# Side-chain edits in a nanobody directed at ribosomal protein uL22

The target is large ribosomal subunit protein uL22 of Francisella tularensis subsp. tularensis: MEVQAKLKFARISAQKCRLVADQIRGLPVEQAINLLTFSNKKAAVLIKGVLNSAVANAEHNDGMDVDSLVVSTIFVDEGPTMKRFEARAKGRGNRILKRTSHITVKVAEKK

The starting binder is a nanobody (VHH): EVQLLESGGGLVQPGGSLRLSCAASGFTISSYSMSWVRQAPGKGPEWVSGILSRKGGTYYADSVKGRFTISRDNSKNTLYLQMNSLRAEDTAVYYCARVPFLESYGSGYYRGQGTLVTVSS

Modelled complex:
């Protein structure tokens, strides 16, 4: 049984996010949290939040034993690219493209 | 008040051994995932080893696997790192860290002041 959490419209490119996601796939949740905590990547902060939510859902909603959870599935979908106007000191505006991603983390009890 | 006090660092020749200690107060060490993190001069923190809260499973960075051993003594509320076959690249300030499980708190981790390990080359 897998329990999930998802973050939509995360302000990060999918490629950057997948690099970190690959590091934690299959790990015990406690070890994954340690790895994400000591990573210097922006993606690690975002993924850690989603993982914490998935663990909370597993414990709170489904009564799972948190100590037995692993990161069973993690994937990142590309979200829309958002356009931003950013004013400059001379009063001219710029259009800036901001990529987004959707992060899905699933946890399951090990056996 | 949560406090972590690292000790046991010093100057050692390559190939030598040191044992680091981390005395914890203000919490029960076995209730949290504990880690050793090191920081070489001018570099960011590098995770070295961890011990899980309940079942005590241990994990190591590839750079230290087979040379370092993490352990704890729950009766003394103390975390240890046995470092063998030390190399010049192990030179760093070593920190003991408590990593919150289920980080609904938004904070990172607690650490002490660190203990310096110098491996002369």
């Amino acid at each position: 049984m897998e329990v999930q959490a998802k973050l939509k419209f995360a302000r990060i490119s999918a490629q950057k996010c997948r690099l970190v996601a690959d590091q934690i796939r299959g790990l015990p949740v406690e070890q994954a949290i340690n790895l994400l905590t000591f990573s210097n990547k922006k993606a690690a902060v975002l993924i850690k939040g989603v993982l914490n939510s998935a663990v909370a859902n597993a414990e709170h909603n489904d009564g799972m034993d948190v100590d037995s959870l692993v990161v069973s599935t993690i994937f990142v979908d590309e979200g829309p690219t958002m356009k931003r106007f950013e004013a400059r000191a001379k009063g001219r505006g710029n259009r800036i493209l901001k990529r987004t991603s959707h992060i899905t983390v699933k946890v399951a009890e090990k056996k | 008040e949560v406090q972590l006090l690292e000790s046991g660092g010093g100057l050692v020749q390559p190939g030598g051994s040191l044992r680091l200690s981390c005395a914890a107060s203000g919490f029960t060490i076995s209730s949290y995932s504990m880690s050793w993190v090191r920081q070489a001069p001018g570099k960011g923190p590098e995770w070295v080893s961890g011990i899980l809260s309940r079942k005590g499973g241990t994990y190591y960075a590839d750079s230290v696997k087979g040379r370092f051993t993490i352990s704890r003594d729950n009766s003394k509320n103390t975390l240890y790192l046995q470092m063998n076959s030390l190399r010049a690249e192990d030179t760093a300030v070593y920190y003991c860290a408590r990593v919150p499980f289920l980080e609904s708190y938004g904070s990172g981790y607690y650490r002490g002041q660190g203990t310096l390990v110098t491996v002369s080359s």

The site is largely helical. It offers the nonpolar side chains of I33, L35, F38, V55, A56, V66 and the loop residue P28, among polar Q31, N34, T37 and N52 and charged E30, K48, E59 and D67. Both chains are numbered sequentially, without an antibody numbering scheme.

At the outset, binder S35, V37, W47, A97, V99 and Y109 surround target F38. CDR2 meets target E30, Q31 and D67, while CDR3 extends across target I33 and V55. Each mutant is made from, and compared with, the incumbent, the best design so far. All structures and binding effects are computed estimates that await experimental testing.

## S33→Y/L52→W

Computed binding goes down with S33→Y/L52→W. In the incumbent, S33 of CDR1 and L52 of CDR2 both lie against target E30, and S33 hydrogen-bonds to target N34. The mutant has no reliable placement on the target. Two large rings may crowd this patch, although their effects cannot be separated.

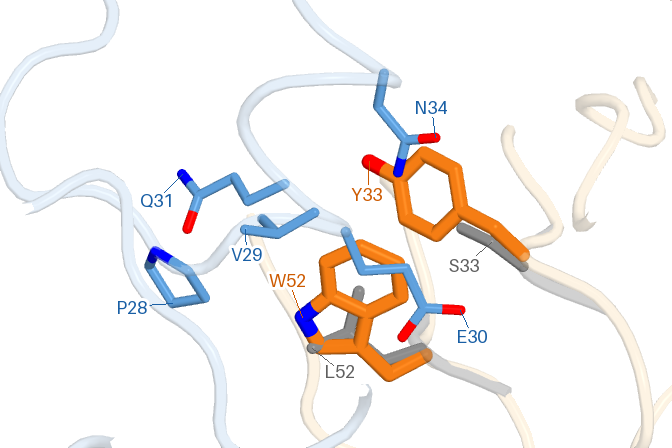
S33→Y/L52→W laid onto the earlier design's pose, with old side chains gray, new ones orange, and target P28, V29, E30, Q31 and N34 blue. Here and below, any dashes link polar atoms that lie close in one sampled model; the description keeps to bonds found in a majority of the models.

## L52→F

L52→F alone also lowers computed binding. The leucine rests on target E30, whereas the phenylalanine mutant cannot be positioned with confidence. Both side chains are hydrophobic, so size or shape is the likelier difficulty.

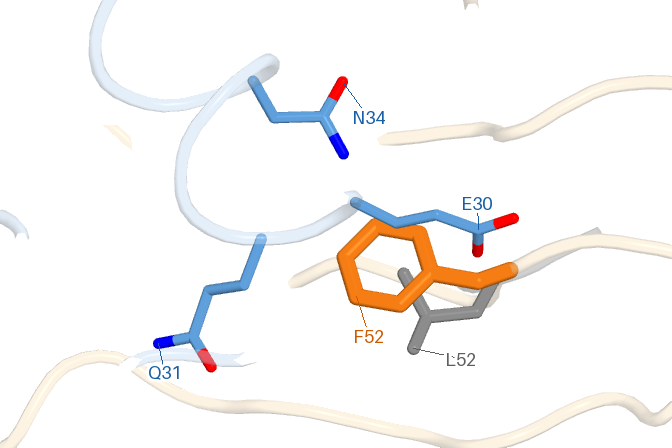
L52→F beside target E30, Q31 and N34.

## S30→Y/E103→S

With S30→Y/E103→S, computed binding goes up, and this mutant becomes the incumbent. Binder position 30, in CDR1, makes no lasting contact before or after. In CDR3, E103 has a backbone hydrogen bond to target N52 that S103 lacks. The contacts do not explain the gain, and neither edit can be credited alone.

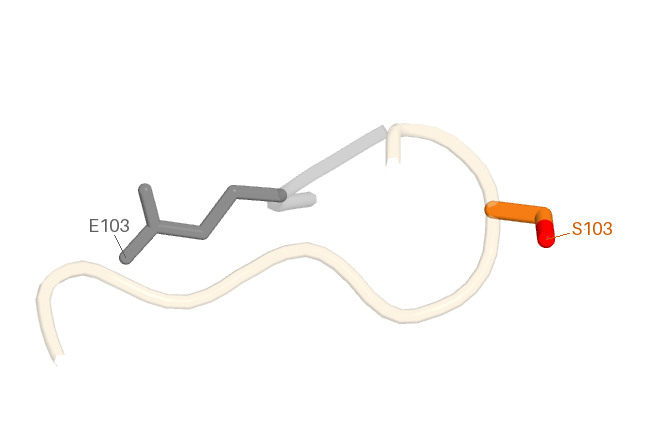
E103→S, with the old binder laid onto the new pose and no target residue near enough to draw.

## S107→F

S107→F sends computed binding sharply down. This CDR3 serine only grazes target K48, and no dependable complex emerges with phenylalanine. Even a peripheral position may lack room for a ring, or may influence the shape of the loop.

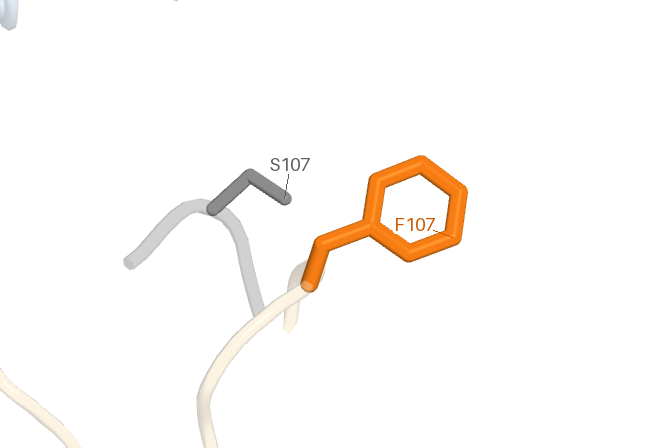
S107→F laid onto the earlier design's pose, with no target residue in drawing range.

## L52→V/R54→N/L102→Y

Computed binding falls for L52→V/R54→N/L102→Y. In CDR2, V52 touches target P28 instead of E30 and Q31, and neutral N54 loses the salt bridge to target D67. In CDR3, Y102 keeps target V55 but exchanges N52 for A56 and V66. Framework P45 also replaces W47 against target F38. The lost charge pair is a plausible cost, though it is not isolated.

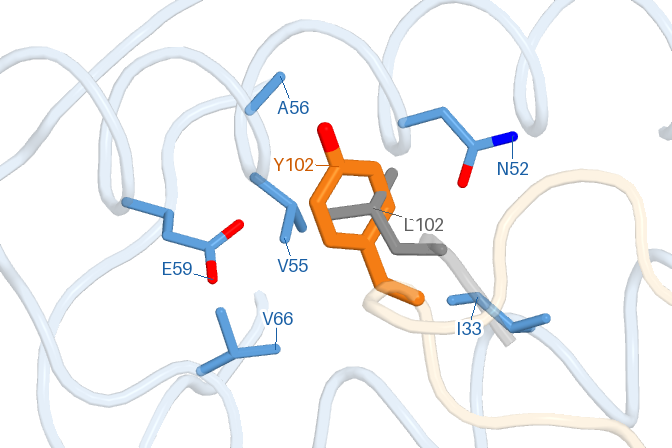
L102→Y among target I33, N52, V55, A56, E59 and V66.

## R54→L/Y59→N

A large drop in computed binding follows R54→L/Y59→N. The incumbent pairs R54 with target D67 and sets Y59 against target Q31, while the mutant's position is uncertain. CDR2 gives up both a positive charge and a broad aromatic surface, and either loss could matter.

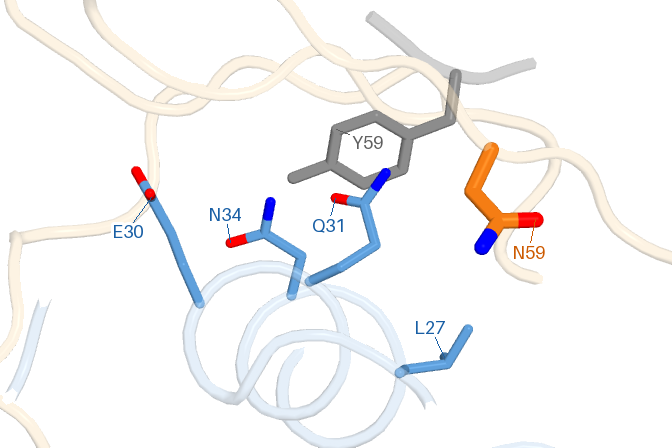
Y59→N near target L27, E30, Q31 and N34.

## S53→Y

Under S53→Y, computed binding goes far down. S53 in CDR2 holds target E30 through both backbone and side-chain hydrogen bonding, and the mutant has no trustworthy pose. Tyrosine retains a hydroxyl but carries it much farther from the backbone, probably too far to reproduce this arrangement.

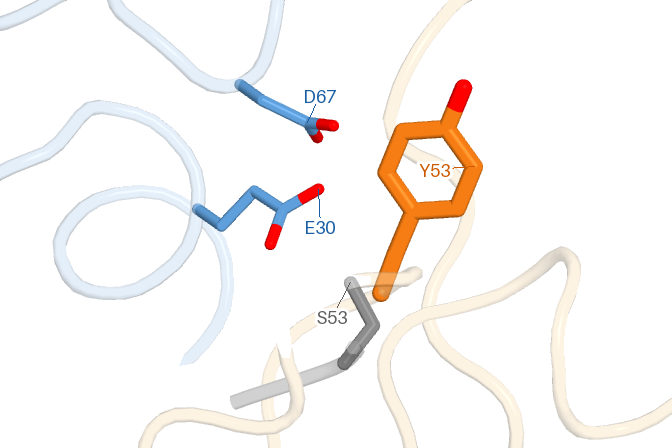
S53→Y with target E30 and D67.

## L52→T/S53→N/V99→D

The combination L52→T/S53→N/V99→D greatly reduces computed binding. It alters the CDR2 residues that meet target E30 and Q31, together with the CDR3 valine lying on target N34, T37 and F38. No new contacts can be assigned reliably. Burying a carboxylate beside F38 would be expected to cost energy, but the CDR2 edits may contribute too.

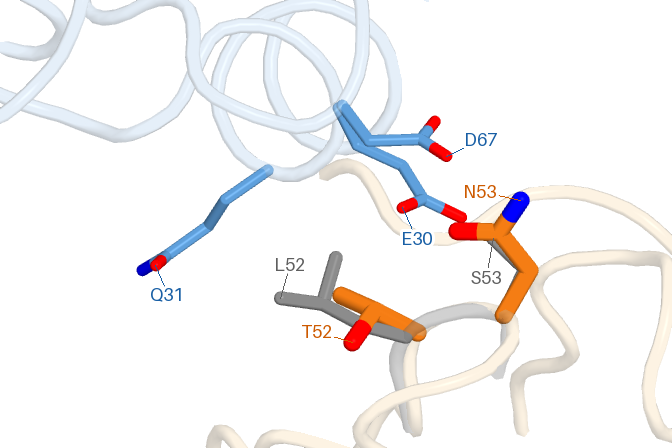
L52→T/S53→N laid onto the earlier design's pose, near target E30, Q31 and D67.

## L52→K/A97→W/L102→K

Computed binding drops steeply with L52→K/A97→W/L102→K. In the incumbent, L52 covers target E30 and Q31, L102 covers target N52 and V55, and A97 of CDR3 just brushes target F38. The mutant finds no well-defined placement. Lysines may substitute poorly for leucine packing, even near acidic E30, and tryptophan may overfill the alanine's space.

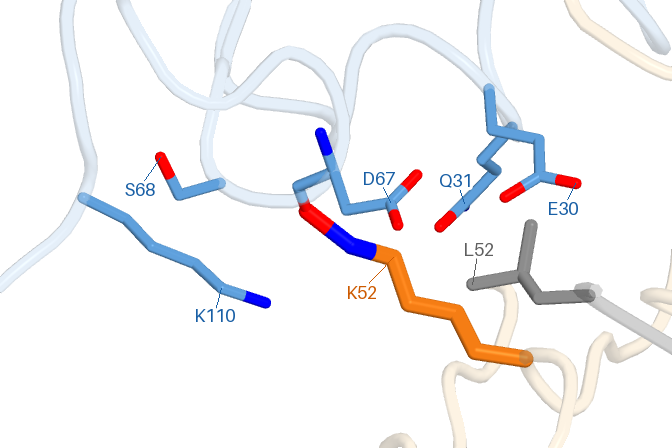
L52→K with target E30, Q31, D67, S68 and K110.

## L52→F in the S30→Y/E103→S background

Made on the present incumbent, L52→F takes computed binding down by a wide margin. Leucine's contacts with target E30 and Q31 give way to an uncertain pose. Losses in both backgrounds strengthen the inference that a rigid ring fits poorly here.

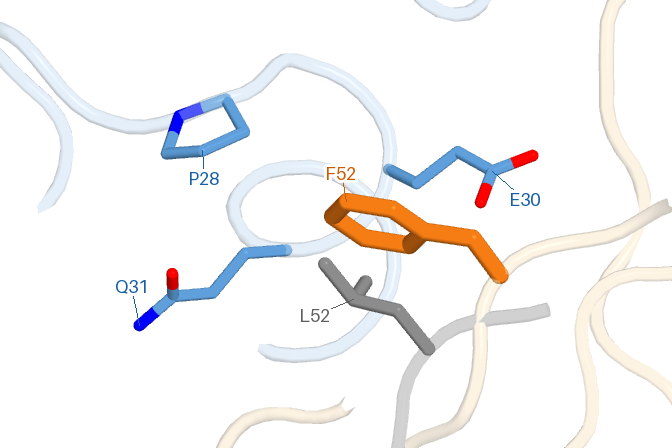
L52→F next to target P28, E30 and Q31.

## S35→G/G50→L/F101→Y

For S35→G/G50→L/F101→Y, computed binding is much lower. Beforehand, S35 of CDR1 touches target F38, G50 of CDR2 has no persistent contact, and F101 of CDR3 sits on target V29, E30, I33 and V66. The mutant cannot be placed securely. Lost packing at 35, added bulk at 50 and a hydroxyl on a mostly nonpolar patch are all possible causes.

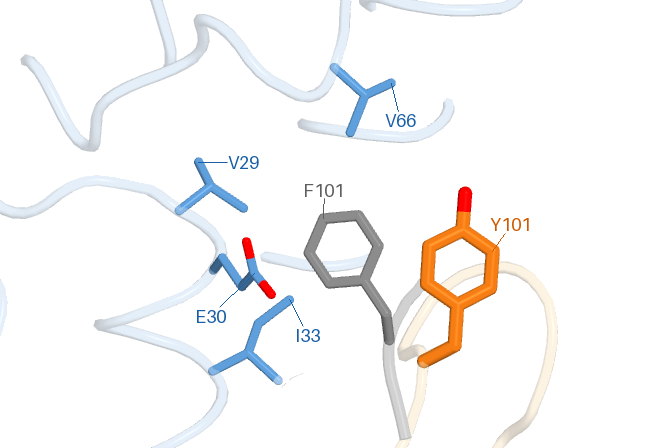
F101→Y laid onto the earlier design's pose, against target V29, E30, I33 and V66.

## L102→V

L102→V leaves computed binding essentially unchanged and is not carried forward. The shorter side chain keeps target V55 but no longer reaches N52, while binder Y59 gains a hydrogen bond to target N34. These changes may offset each other, or a smaller aliphatic group may simply suffice.

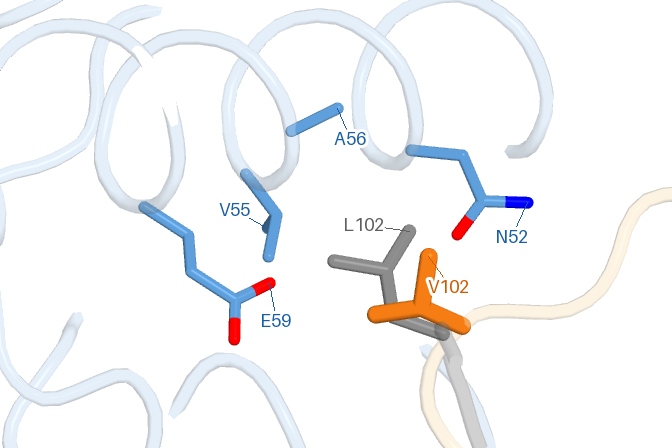
L102→V beside target N52, V55, A56 and E59.

## I29→V/S33→L/F101→L

Computed binding rises with I29→V/S33→L/F101→L, and all three edits enter the incumbent. Binder position 29, in CDR1, still has no stable contact. L33 lies on target E30 and N34, where the preceding incumbent's serine meets only E30. L101 retains target E30 and I33 but gives up target V29 and V66. Binder W47 also gains packing on target N34 as V99 loses it. Fuller coverage of N34 may help, but no edit is tested separately.

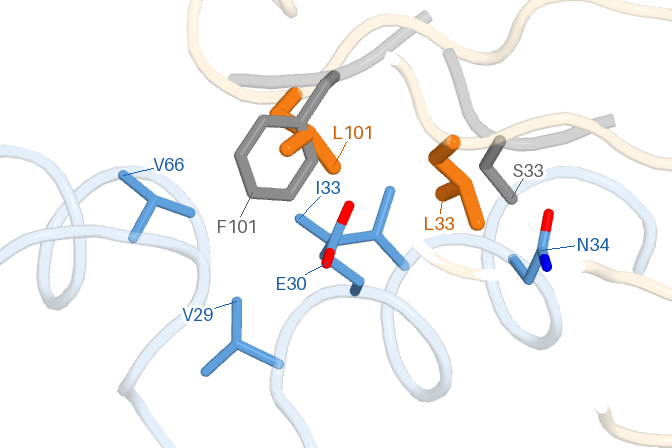
S33→L and F101→L with target V29, E30, I33, N34 and V66.

## G106→P

Computed binding holds about level after G106→P, so the incumbent stays. Neither residue engages the target steadily. This part of CDR3 appears to tolerate a stiffer backbone without profiting from it.

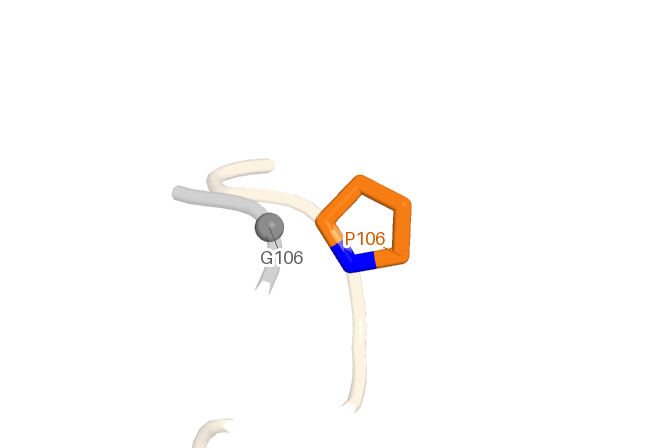
G106→P, with no target residue close enough to show.

## L101→G

L101→G brings a large fall in computed binding. Leucine contacts target E30 and I33, whereas glycine makes no lasting contact. Elsewhere, binder W47 loses target Q31 and L35, and L52 loses target P28. New contacts from binder S35, W47 and L102 to target F38, N34 and E30, respectively, do not compensate. A hydrophobic side chain at 101 probably helps seat the wider interface.

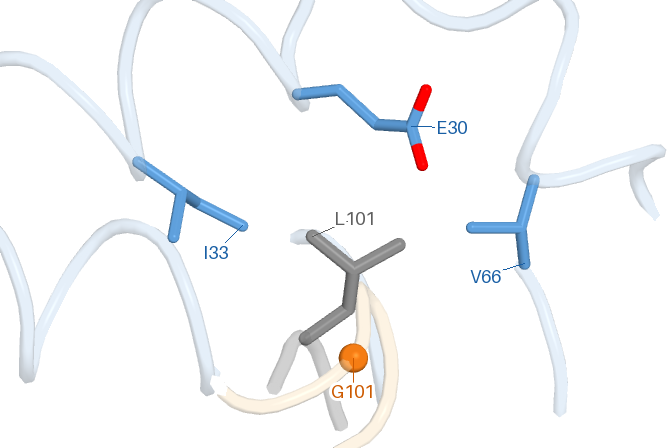
L101→G near target E30, I33 and V66.

## S104→D

With S104→D, computed binding goes down heavily. Neither side chain at this CDR3 position has a steady partner on the target, so contacts offer no explanation. The added negative charge may disturb the loop or its electrostatics.

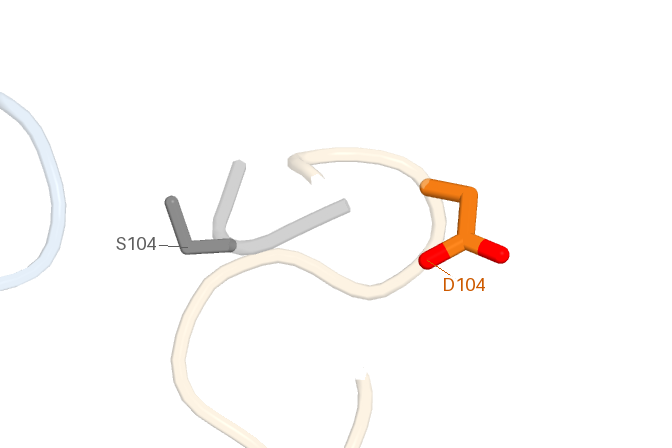
S104→D, with the old binder laid onto the new pose and no target residue within drawing distance.

## Y59→A

Y59→A cuts computed binding severely. The tyrosine spans target P28 and Q31, and the alanine mutant has no convincing pose. Aromatic rings pack well against proline and amide groups, and a methyl group probably cannot replace that surface.

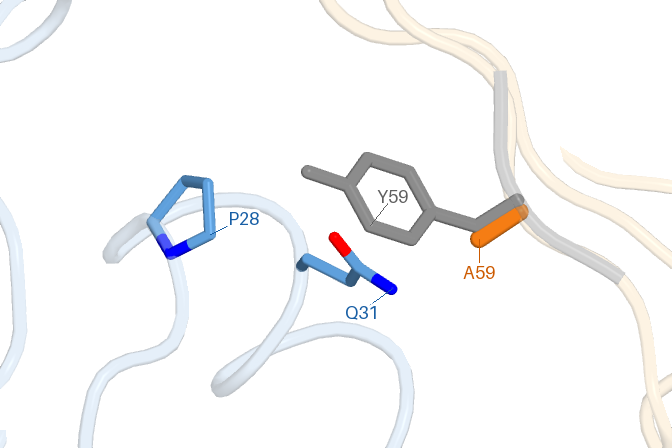
Y59→A with target P28 and Q31.

## S104→G/Y109→P

Computed binding declines with S104→G/Y109→P. Position 104 remains without a stable contact, while P109 in CDR3 touches target T37 as well as the F38 that tyrosine meets. Reaching another residue is evidently not enough. The loss of aromatic packing, or backbone changes from either edit, may outweigh it.

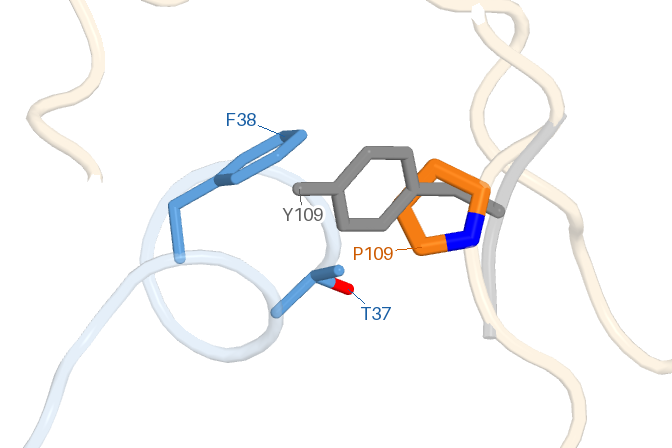
Y109→P against target T37 and F38.

## P100→L

P100→L moves computed binding up and is retained. Both proline and leucine only skim target I33, and the contact changes lie elsewhere in CDR3. L102 gains a backbone hydrogen bond to target N52 and packing on target A56, Y109 reaches target T37, and L101 releases target E30. Removing proline's backbone constraint may let the neighbouring residues settle more favorably.

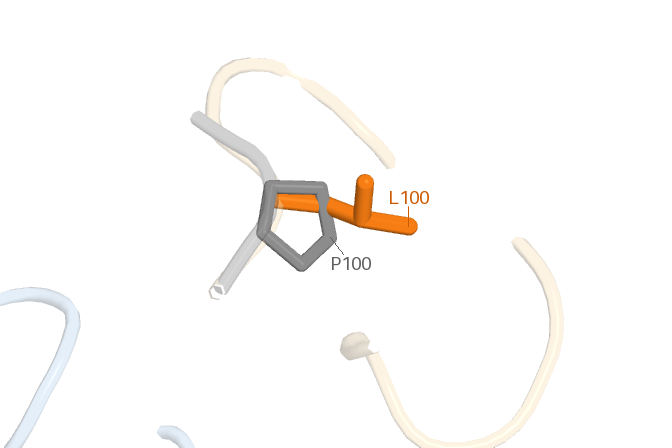
P100→L, with no target residue near enough to appear.

## The resulting design and its interface

The best design overall carries I29→V/S30→Y/S33→L/P100→L/F101→L/E103→S. Its computed binding is far above that of the start, and its interface is predicted with confidence.

Its sequence is: EVQLLESGGGLVQPGGSLRLSCAASGFTVYSYLMSWVRQAPGKGPEWVSGILSRKGGTYYADSVKGRFTISRDNSKNTLYLQMNSLRAEDTAVYYCARVLLLSSYGSGYYRGQGTLVTVSS

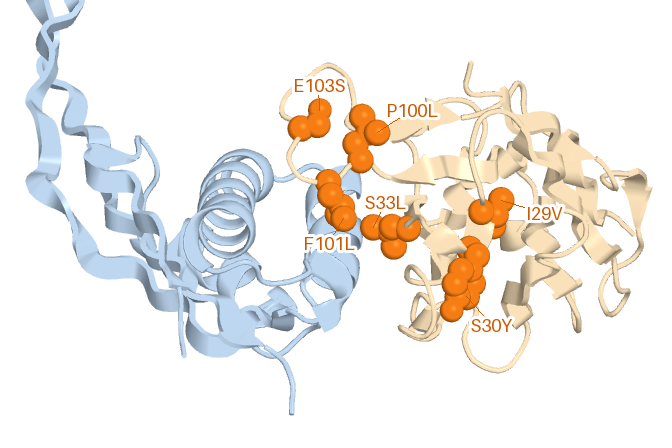
The whole final complex, with the target pale blue, the binder pale orange and side chains that differ from the start as orange spheres.

The predictions favor a nonpolar enclosure for target F38, built from binder V37, W47, V99 and Y109. Nearby, target N34 receives packing from binder L33 and W47 and a hydrogen bond from S35. In CDR2 they favor leucine at 52 over target P28, E30 and Q31, a small hydrogen-bonding serine at 53 for target E30, and an aromatic ring at 59 for target P28 and Q31. Arginine at 54 complements target D67, although it is only ever replaced alongside other edits.

In CDR3, the predictions favor leucine over proline at 100, a hydrophobic side chain at 101 against target I33, and an aliphatic one at 102 against target V55. They argue against aromatic bulk at binder positions 52, 53 and 107, against stripping back the side chains at 59 and 101, and against aspartate at 104.